Nanobody variants against a bacterial dimethylallyltransferase

The target is a dimethylallyltransferase from Bacteroidota, shown here as a sequence that may be only one domain of the enzyme. The binder is a nanobody of 116 residues. All structures and binding effects described here are inferred by computation; none has been observed in an experiment. Numbering runs sequentially along each chain shown, so nanobody positions do not follow an antibody numbering scheme.

Target sequence: MNEMSQLRTVFLEALTSRVTAQEPVSLYDPVHYILQLGGKRLRPLLTLVSAQMYGVSIDKAMDAAIAVEVFHNFTLLHDDIMDAADLRRGKETVHVKWDVNTGILSGDAMLIMAYQLFNSYDPETFYELNQVFSKTALEVCEGQQYDVDFETRDDVTIPEYINMIKLKTSVW

Starting design: QVQLVESGGGLVRTGGSLRLSCAASGSTSSFEEMKWYRQAPGLQREWIATIFLSGNTYYASSVEGRFTGSRENEETVYLYLNNLEPEDTAVYYCEVIDVDDDVDYWGQGTQVTVSS

Predicted complex (target, then binder):
């Protein structure tokens, strides 16, 4: 019925099309699996909404929105292993469905995939996205050590990230 | 409360075809994605297809080319199973997420049995 539902659908289709079956299957199938577990997708939707507010097209912001979601799910995969969680949203966690080592390796790949999504931007935009994203990613790692998680800080981080995308994509 | 009803399962010979349907009700929100899973005896549920509100559909590699999903409306999807093989024998489930309460809903499933 509504604009948010349509935007979510556009995002979900883009996410699904970007994350395709690849060899080695044992590395990429868990990536596809955790990304499909669902959720409200608030972080990527806020990225897209903020881009629209600053006059940036959804198409230009999509790779950044996907990167945010891939990174978020990477942290969830990691948290599930660290917590020895058996289920996520009623389905087996990656390390239960496969094994711990597969979960570690697939999570490693997801972090890299999130960075690779910035490759579609011009070099100046890529540089600034990399700076903000790397700072946020390191703060998540530090916060895990100090018992602060990425979900608590995502509202603060997402606006900074979105604002930088708007500034750089508007040069296009 | 969201309720899901799968139907269309049955017994079919190798190479045969079936059409499964899933009807969702009980929510005022849109179902942006409706998913098909299957569970063969002794195995975990396996994702096989996602059908978006746009009608676009994505498939697991194990069924791509043989299964076709379609969306009739916001609450109803179909899954056309073609060139069925004995390994396709499973209970087929439909899933939605009600974004308002962030809860996954599943149907009771419909049995597909493929005889050799």
């Amino acid at each position: 019925m509504n604009e948010m539902s349509q935007l979510r659908t556009v995002f979900l289709e883009a996410l699904t099309s970007r994350v395709t079956a690849q060899e080695p299957v044992s590395l990429y199938d868990p990536v596809h699996y955790i990304l499909q577990l669902g959720g409200k997708r608030l972080r990527p939707l806020l990225t897209l909404v903020s881009a629209q507010m600053y006059g940036v097209s959804i198409d230009k912001a999509m790779d950044a929105a996907i990167a945010v979601e891939v990174f978020h799910n990477f942290t969830l995969l990691h948290d599930d292993i660290m917590d020895a969680a058996d289920l996520r949203r009623g389905k087996e966690t990656v390390h239960v469905k496969w094994d711990v080592n597969t979960g570690i390796l697939s999570g490693d790949a997801m972090l890299i995939m999130a960075y690779q999504l910035f490759n579609s931007y011009d070099p100046e935009t890529f540089y600034e996205l990399n700076q903000v994203f790397s700072k946020t990613a390191l703060e998540v790692c530090e916060g895990q050590q100090y018992d602060v998680d990425f979900e608590t800080r995502d509202d603060v981080t997402i606006p900074e990230y979105i604002n930088m995308i708007k500034l750089k994509t508007s040069v296009w | 409360q969201v309720q899901l009803v799968e139907s269309g399962g049955g017994l079919v010979r190798t190479g045969g075809s079936l059409r499964l349907s899933c009807a969702a009700s009980g929510s005022t929100s849109s179902f942006e994605e409706m998913k098909w899973y299957r569970q063969a005896p002794g195995l975990q549920r396996e994702w096989i297809a996602t059908i978006f509100l746009s009608g676009n559909t994505y498939y697991a590699s194990s069924v791509e080319g043989r299964f076709t999903g379609s969306r009739e409306n916001e609450e109803t999807v179909y899954l056309y199973l073609n060139n069925l093989e004995p390994e396709d024998t499973a209970v087929y489930y439909c899933e939605v997420i009600d974004v308002d309460d962030d809860v996954d809903y599943w149907g009771q499933g419909t049995q597909v049995t493929v005889s050799s």

In its modelled pose, the starting nanobody sits across several target helices and the loops beside them. From CDR1, binder Glu32 hydrogen-bonds to target Ser5 and forms a salt bridge with target Arg8, while binder Lys35 hydrogen-bonds to the backbone of target Gln36. CDR2 supplies an aromatic patch: binder Phe52 lies against target Leu12, Glu13 and Thr16, and binder Tyr58 covers target Thr16 and Ser17. Binder Ser54 and Asn56 both hydrogen-bond to target Glu13. CDR3 is rich in acids, and binder Glu95, Asp102 and Asp104 pair with target Arg89 and Lys91. Framework residue Trp47 of the binder rests on target His32 and Gln36. This design is the first current lead, and each variant below is compared with the lead at that point.

1. Were the binder to take on E32D + T50I, the predicted result would be a large loss of binding. The starting design therefore remains the current lead. In CDR1, Glu32 contacts target Ser5 and Arg8; in CDR2, Thr50 only grazes target Gln36. Asp keeps the negative charge of Glu on a shorter side chain, and Ile replaces a polar residue with a greasy one. The model does not settle on a placement for this variant, so the contacts cannot explain the loss or divide it between the two substitutions.

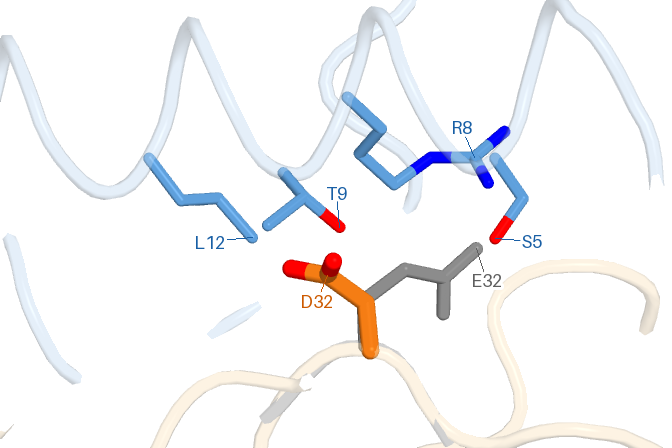
Close-up of E32D laid onto the earlier design's pose, with the old side chain in gray, the new one in orange and target residues Ser5, Arg8, Thr9 and Leu12 in blue. Here and below, any dashes link polar atoms that lie close in one sampled model; a bond that most other predictions lack is treated as absent in the text.

2. Applied to the current lead, L53I + Y58F is predicted to favor binding. Both CDR2 substitutions are carried forward. Leu53 merely brushes target Thr9, whereas Ile53 reaches target Met1. Phe58 stays against target Thr16 and Ser17, just as Tyr58 did, which suggests that the ring matters more here than the hydroxyl. Framework Gln44 of the binder also gains contact with target Lys97. The two substitutions came together, so neither can be given the credit.

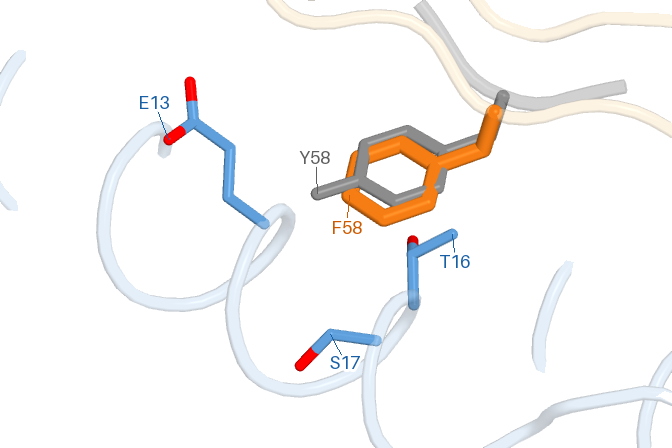
Close-up of Y58F with target residues Glu13, Thr16 and Ser17.

3. Scoring S54T + I97E suggests much poorer predicted binding to the target. Neither substitution is kept. Ser54 in CDR2 hydrogen-bonds to target Glu13, and Thr retains the hydroxyl needed for such a bond. Ile97 in CDR3 rests on target Gly38, where Glu would put a charge in place of a greasy side chain. That change in polarity is the more drastic of the two and may be the cause, but the variant has no reliable modelled placement to confirm it.

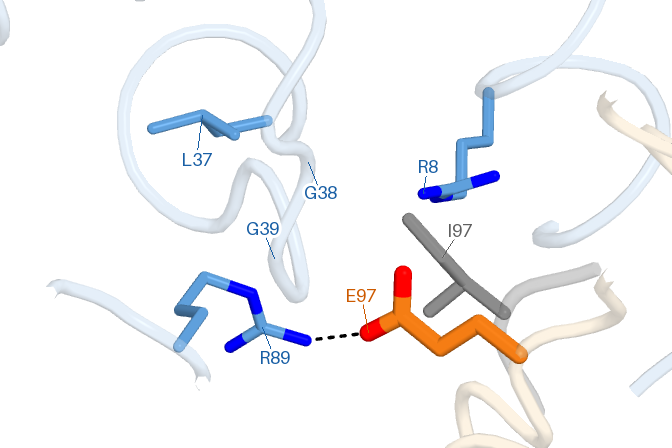
Close-up of I97E with target residues Arg8, Leu37, Gly38, Gly39 and Arg89.

4. Were the binder to take on E32T + N56K, the expected result would be no real change in binding. The current lead stands. Thr32 gives up the bonds to target Ser5 and Arg8 and only skims target Met1 and Thr9. Lys56 still lies against target Glu13 but no longer hydrogen-bonds to it. Elsewhere, binder Asp102 leaves target Lys40 and binder Asp104 loses its salt bridge with target Arg89. With so many contacts lost, a poorer prediction might have been expected, so the contacts do not account for the even outcome.

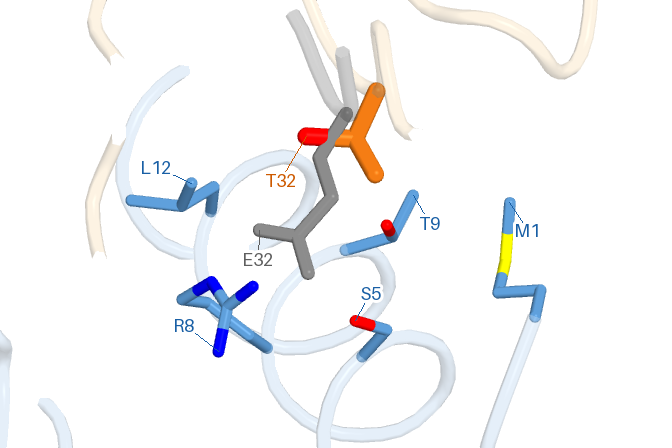
Close-up of E32T with target residues Met1, Ser5, Arg8, Thr9 and Leu12.

5. Applied to the current lead, S54N + I97T is predicted to disfavor binding strongly. The lead is again unchanged. Asn54 would swap a small hydroxyl for a bulkier amide near target Glu13, and Thr97 would put a polar group where Ile97 meets target Gly38. Lost greasy character at position 97 is a plausible contributor. With no dependable pose for the variant, however, the two effects cannot be separated.

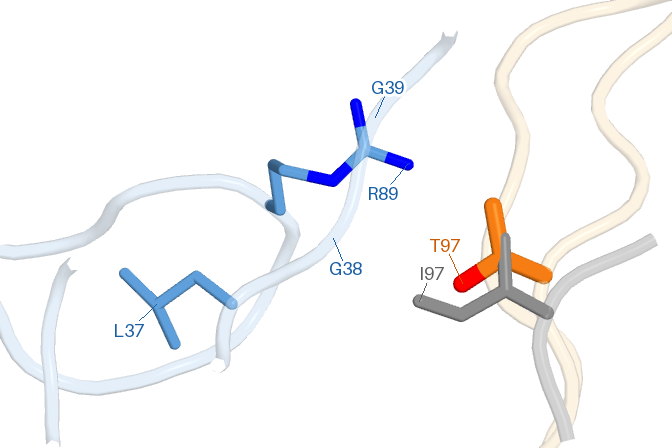
Close-up of I97T with target residues Leu37, Gly38, Gly39 and Arg89.

6. Scoring E33H suggests poorer predicted binding to the target. The single CDR1 substitution is not carried forward. Both Glu33 and His33 only skim target Leu12, so the local contact hardly differs. The changes lie elsewhere: binder Glu32 no longer rests on target Arg8, Trp47 leaves target Gln36 and Ile53 leaves target Met1, while Val99 gains target Lys40. Removing an acid from a binder that faces many basic target residues may also cost some attraction.

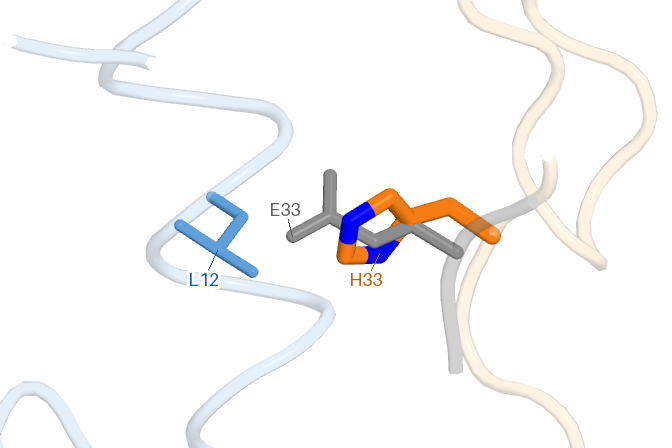
Close-up of E33H with target residue Leu12.

7. Were the binder to take on F58W + D104G, the predicted result would be no clear change in binding. The current lead is retained. In a shifted pose, Trp58 reaches target Leu15, Thr16, Val19, His32, Leu35 and Gln36, and hydrogen-bonds to the backbone of target Val19. Gly104 loses the salt bridges that Asp104 made with target Arg89 and Lys91. Binder Glu33 gains a salt bridge with target Arg41, but binder Gln44 loses target Lys97. The larger aromatic surface may offset the lost charge pairs.

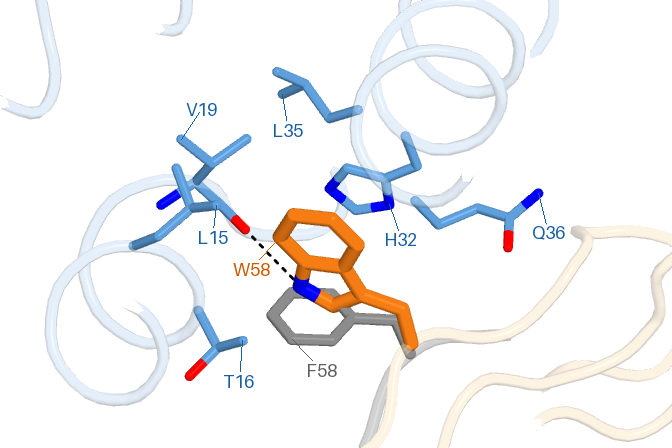
Close-up of F58W with the old binder laid onto the new pose and target residues Leu15, Thr16, Val19, His32, Leu35 and Gln36.

8. Applied to the current lead, N56G + D100G is predicted to be roughly binding-neutral. Neither substitution is adopted. Gly56 has no side chain with which to keep the hydrogen bond to target Glu13, and Gly100 gives up a glancing contact with target Lys40. The pose shifts, costing binder Glu32 its contacts with target Ser5 but giving binder Glu33 a salt bridge with target Arg41 and binder Tyr37 a contact with target Lys91. These exchanges may roughly cancel.

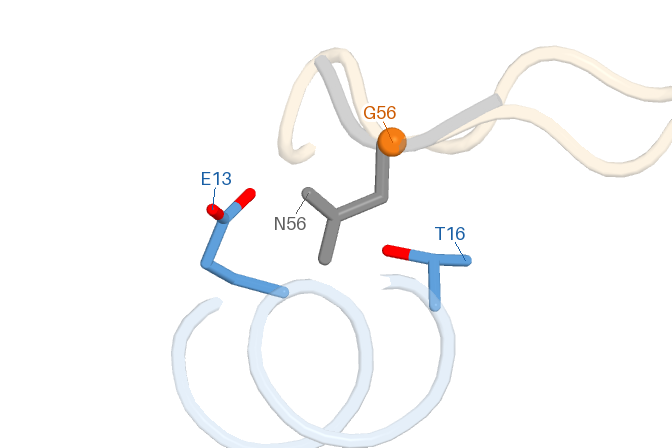
Close-up of N56G with the old binder laid onto the new pose and target residues Glu13 and Thr16.

9. Scoring S30R + F52Y suggests much poorer predicted binding to the target. The current lead is kept. Ser30 in CDR1 just reaches target Ser5, and Arg would add length and positive charge. Phe52 in CDR2 lies against target Leu12, Glu13 and Thr16; Tyr keeps the ring but adds a polar hydroxyl, which may suit this partly greasy contact less well. The modelled placement is too uncertain to show which substitution is responsible.

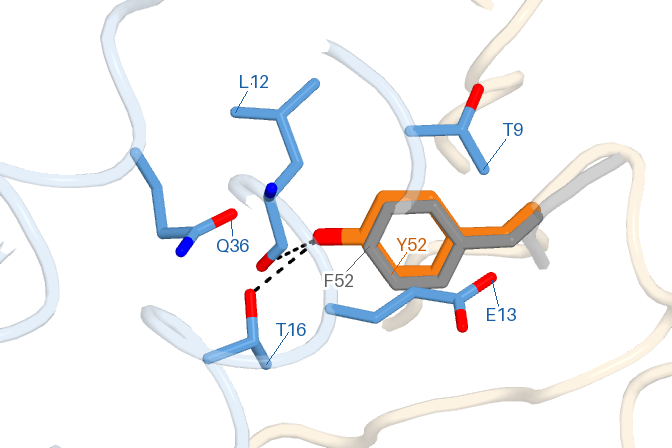
Close-up of F52Y with target residues Thr9, Leu12, Glu13, Thr16 and Gln36.

10. Were the binder to take on S30V, the predicted result would be an improvement in binding. This single CDR1 substitution joins the current lead. Ser30 makes only slight contact with target Ser5, while Val30 settles against target Met1. The likely reason is simple: a greasy side chain suits a greasy methionine better than a small polar one does. Because nothing else was changed, the predicted gain belongs to S30V.

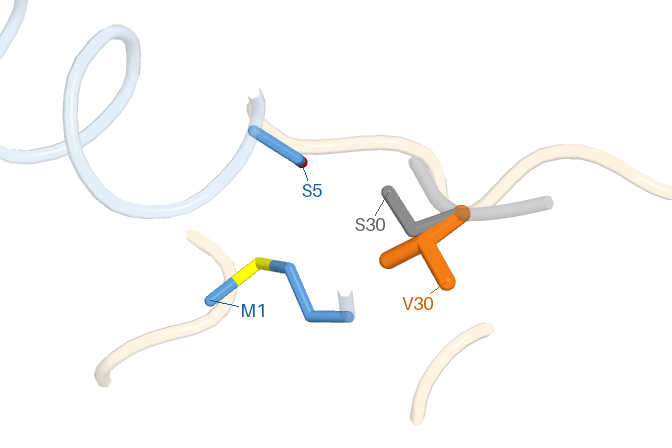
Close-up of S30V with target residues Met1 and Ser5.

11. Applied to the current lead, S54T + D101L is predicted to favor binding. Both substitutions are carried forward. Thr54 keeps the hydrogen bond that Ser54 made to target Glu13. In CDR3, neither Asp101 nor Leu101 has a lasting contact with the target. The contacts therefore do not explain the gain, and the pair does not reveal which substitution supplies it.

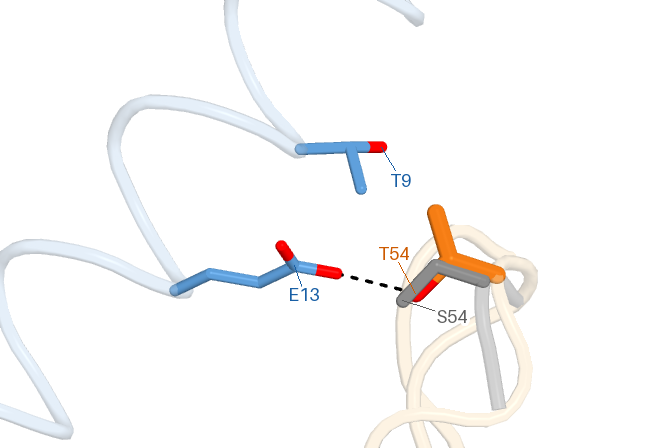
Close-up of S54T with target residues Thr9 and Glu13.

12. Scoring T28D + I97E suggests much poorer predicted binding to the target. The current lead does not change. Thr28 in CDR1 has no settled target contact, whereas Ile97 in CDR3 lightly touches target Leu37, Gly38 and Arg89. Glu97 would again exchange a greasy side chain for a charged one beside target Leu37, a likely mismatch. No trustworthy pose emerges, and T28D could also contribute.

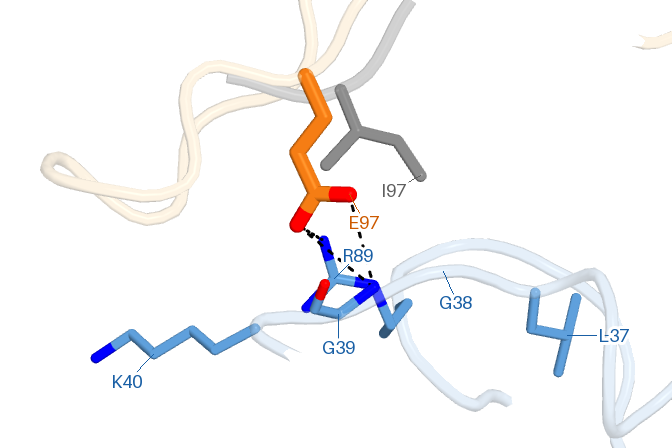
Close-up of I97E with target residues Leu37, Gly38, Gly39, Lys40 and Arg89.

13. Were the binder to take on N56D + I97V, the expected result would be a large loss of binding. Both substitutions are dropped. Asn56 hydrogen-bonds to target Glu13, and Asp56 would bring a second negative charge to that spot, so repulsion is a reasonable suspicion. Val97 stays greasy but is smaller than Ile. The model gives no firm placement, leaving the contribution of each substitution open.

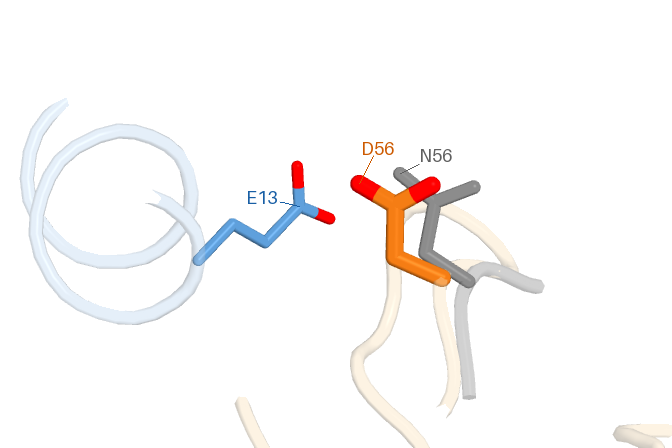
Close-up of N56D laid onto the earlier design's pose, with target residue Glu13.

14. Applied to the current lead, S29T + I97E is predicted to disfavor binding strongly. The lead remains as it was. Neither Ser29 nor Thr29 touches the target steadily. Glu97, this time in a defined pose, rests on target Gly38, hydrogen-bonds to the backbone of target Gly39 and forms a salt bridge with target Arg89. Meanwhile, binder Glu32 no longer rests on target Arg8, and binder Arg45 and Trp47 lose hydrogen bonds to target Lys97 and Gln36. The new local bonds apparently do not repay what is lost elsewhere.

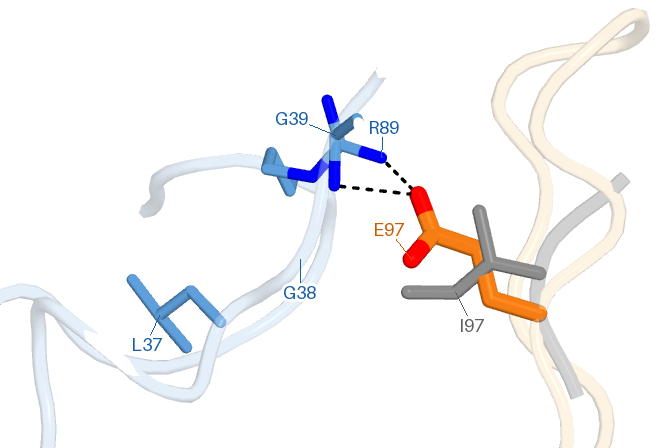
Close-up of I97E with target residues Leu37, Gly38, Gly39 and Arg89.

15. Scoring E32K + I97V suggests much poorer predicted binding to the target. The current lead is left intact. Lys32 keeps a hydrogen bond to target Ser5 but loses the salt bridge with target Arg8, and its positive charge probably repels that arginine. Val97 has no lasting target contact. Binder Trp47 also leaves target Gln36, and binder Ile53 leaves target Met1. The share owed to each substitution is unresolved.

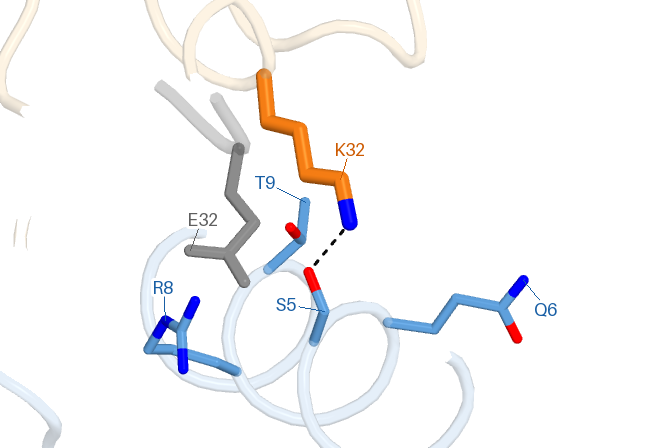
Close-up of E32K with target residues Ser5, Gln6, Arg8 and Thr9.

16. Were the binder to take on F52Y + F58P, the predicted result would be a large loss of binding. Neither CDR2 substitution is retained. Phe52 rests on target Leu12 and Glu13, and Phe58 on target Thr16 and Ser17. Pro58 would remove an aromatic ring from this patch, which plausibly hurts. The variant's placement is unclear, so F52Y cannot be excluded as a cause.

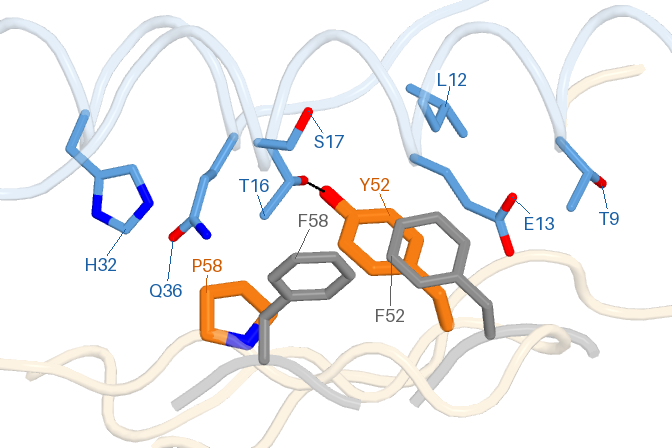
Close-up of F52Y and F58P with target residues Thr9, Leu12, Glu13, Thr16, Ser17, His32 and Gln36.

17. Applied to the current lead, I97E is predicted to disfavor binding strongly. The lead carries on without it. Here the CDR3 substitution stands alone, so the predicted loss belongs to it. Ile97 lightly touches target Leu37, Gly38 and Arg89. A charge that could attract target Arg89 does not rescue the variant, perhaps because the greasy side chain is missed. The model finds no secure pose from which to test that idea.

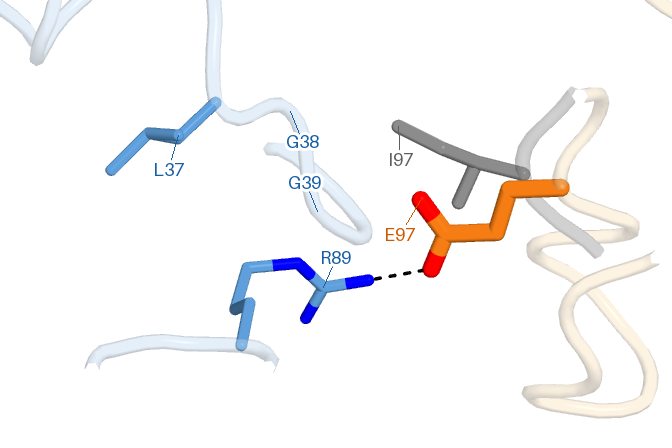
Close-up of I97E with target residues Leu37, Gly38, Gly39 and Arg89.

18. Scoring E95Y suggests poorer predicted binding to the target. The substitution is not kept. Glu95 in CDR3 forms a salt bridge with target Lys91; Tyr95 lies against the same lysine and hydrogen-bonds to it, but carries no negative charge to balance it. That missing charge pair is the probable reason. Binder Arg45 and Trp47 also lose hydrogen bonds to target Lys97 and Gln36.

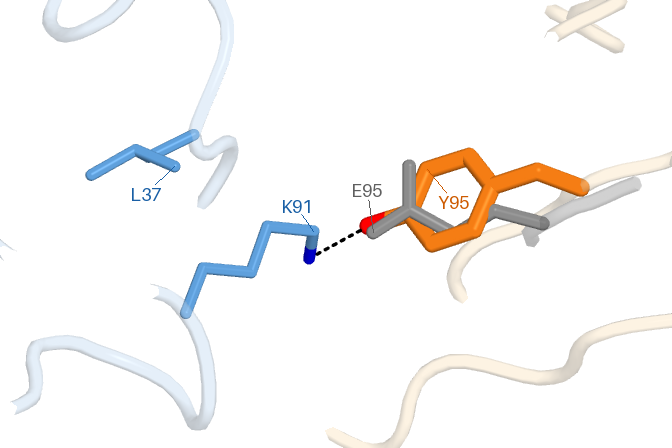
Close-up of E95Y with target residues Leu37 and Lys91.

The overall best design is thus the lead carrying S30V, L53I, S54T, Y58F and D101L. It is predicted to bind far better than the starting design, although its modelled interface merits only moderate confidence.

Final design: QVQLVESGGGLVRTGGSLRLSCAASGSTSVFEEMKWYRQAPGLQREWIATIFITGNTFYASSVEGRFTGSRENEETVYLYLNNLEPEDTAVYYCEVIDVDLDVDYWGQGTQVTVSS

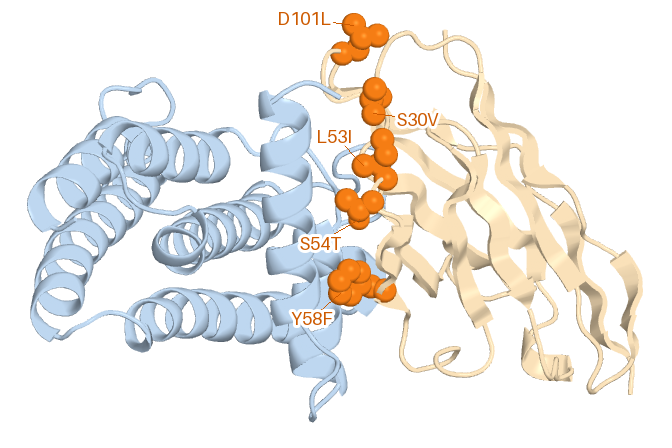
The whole final complex, with the target in pale blue, the binder in pale orange and the side chains that differ from the start as orange spheres.

Taken together, the predictions favor a binder that matches this target's mix of greasy and basic surface. At binder position 30, they favor a greasy Val facing target Met1. Ile53 reaches the same methionine, though its benefit was never separated from that of Y58F. Position 58 appears to want an aromatic ring: Phe serves well, Trp holds even alongside D104G, and Pro falls in a variant that also carries F52Y. Phe52 is best left alone, since Tyr appears only in variants with large predicted losses, never by itself.

Acids suit the basic side of the site. The predictions prefer Glu95 to Tyr opposite target Lys91, and Glu33 to His. Glu32 pairs with target Arg8, and Lys there looks unwise, though it was tried only beside I97V; the neutral result with Thr, paired with N56K, hints that this salt bridge may not be essential. Asp102 and Asp104 face target Arg89, yet losing Asp104 was tolerated alongside F58W.

Near target Glu13, a hydroxyl at position 54 is favored, with Thr at least compatible. Position 56 seems forgiving, as Lys and Gly were both tolerated in paired variants, while Asp is a risk. At position 97, the predictions favor keeping Ile: Glu brings a large predicted loss even alone, and Thr and Val appear only in paired variants with large predicted losses. A new salt bridge is no guarantee of a gain if it disturbs contacts elsewhere.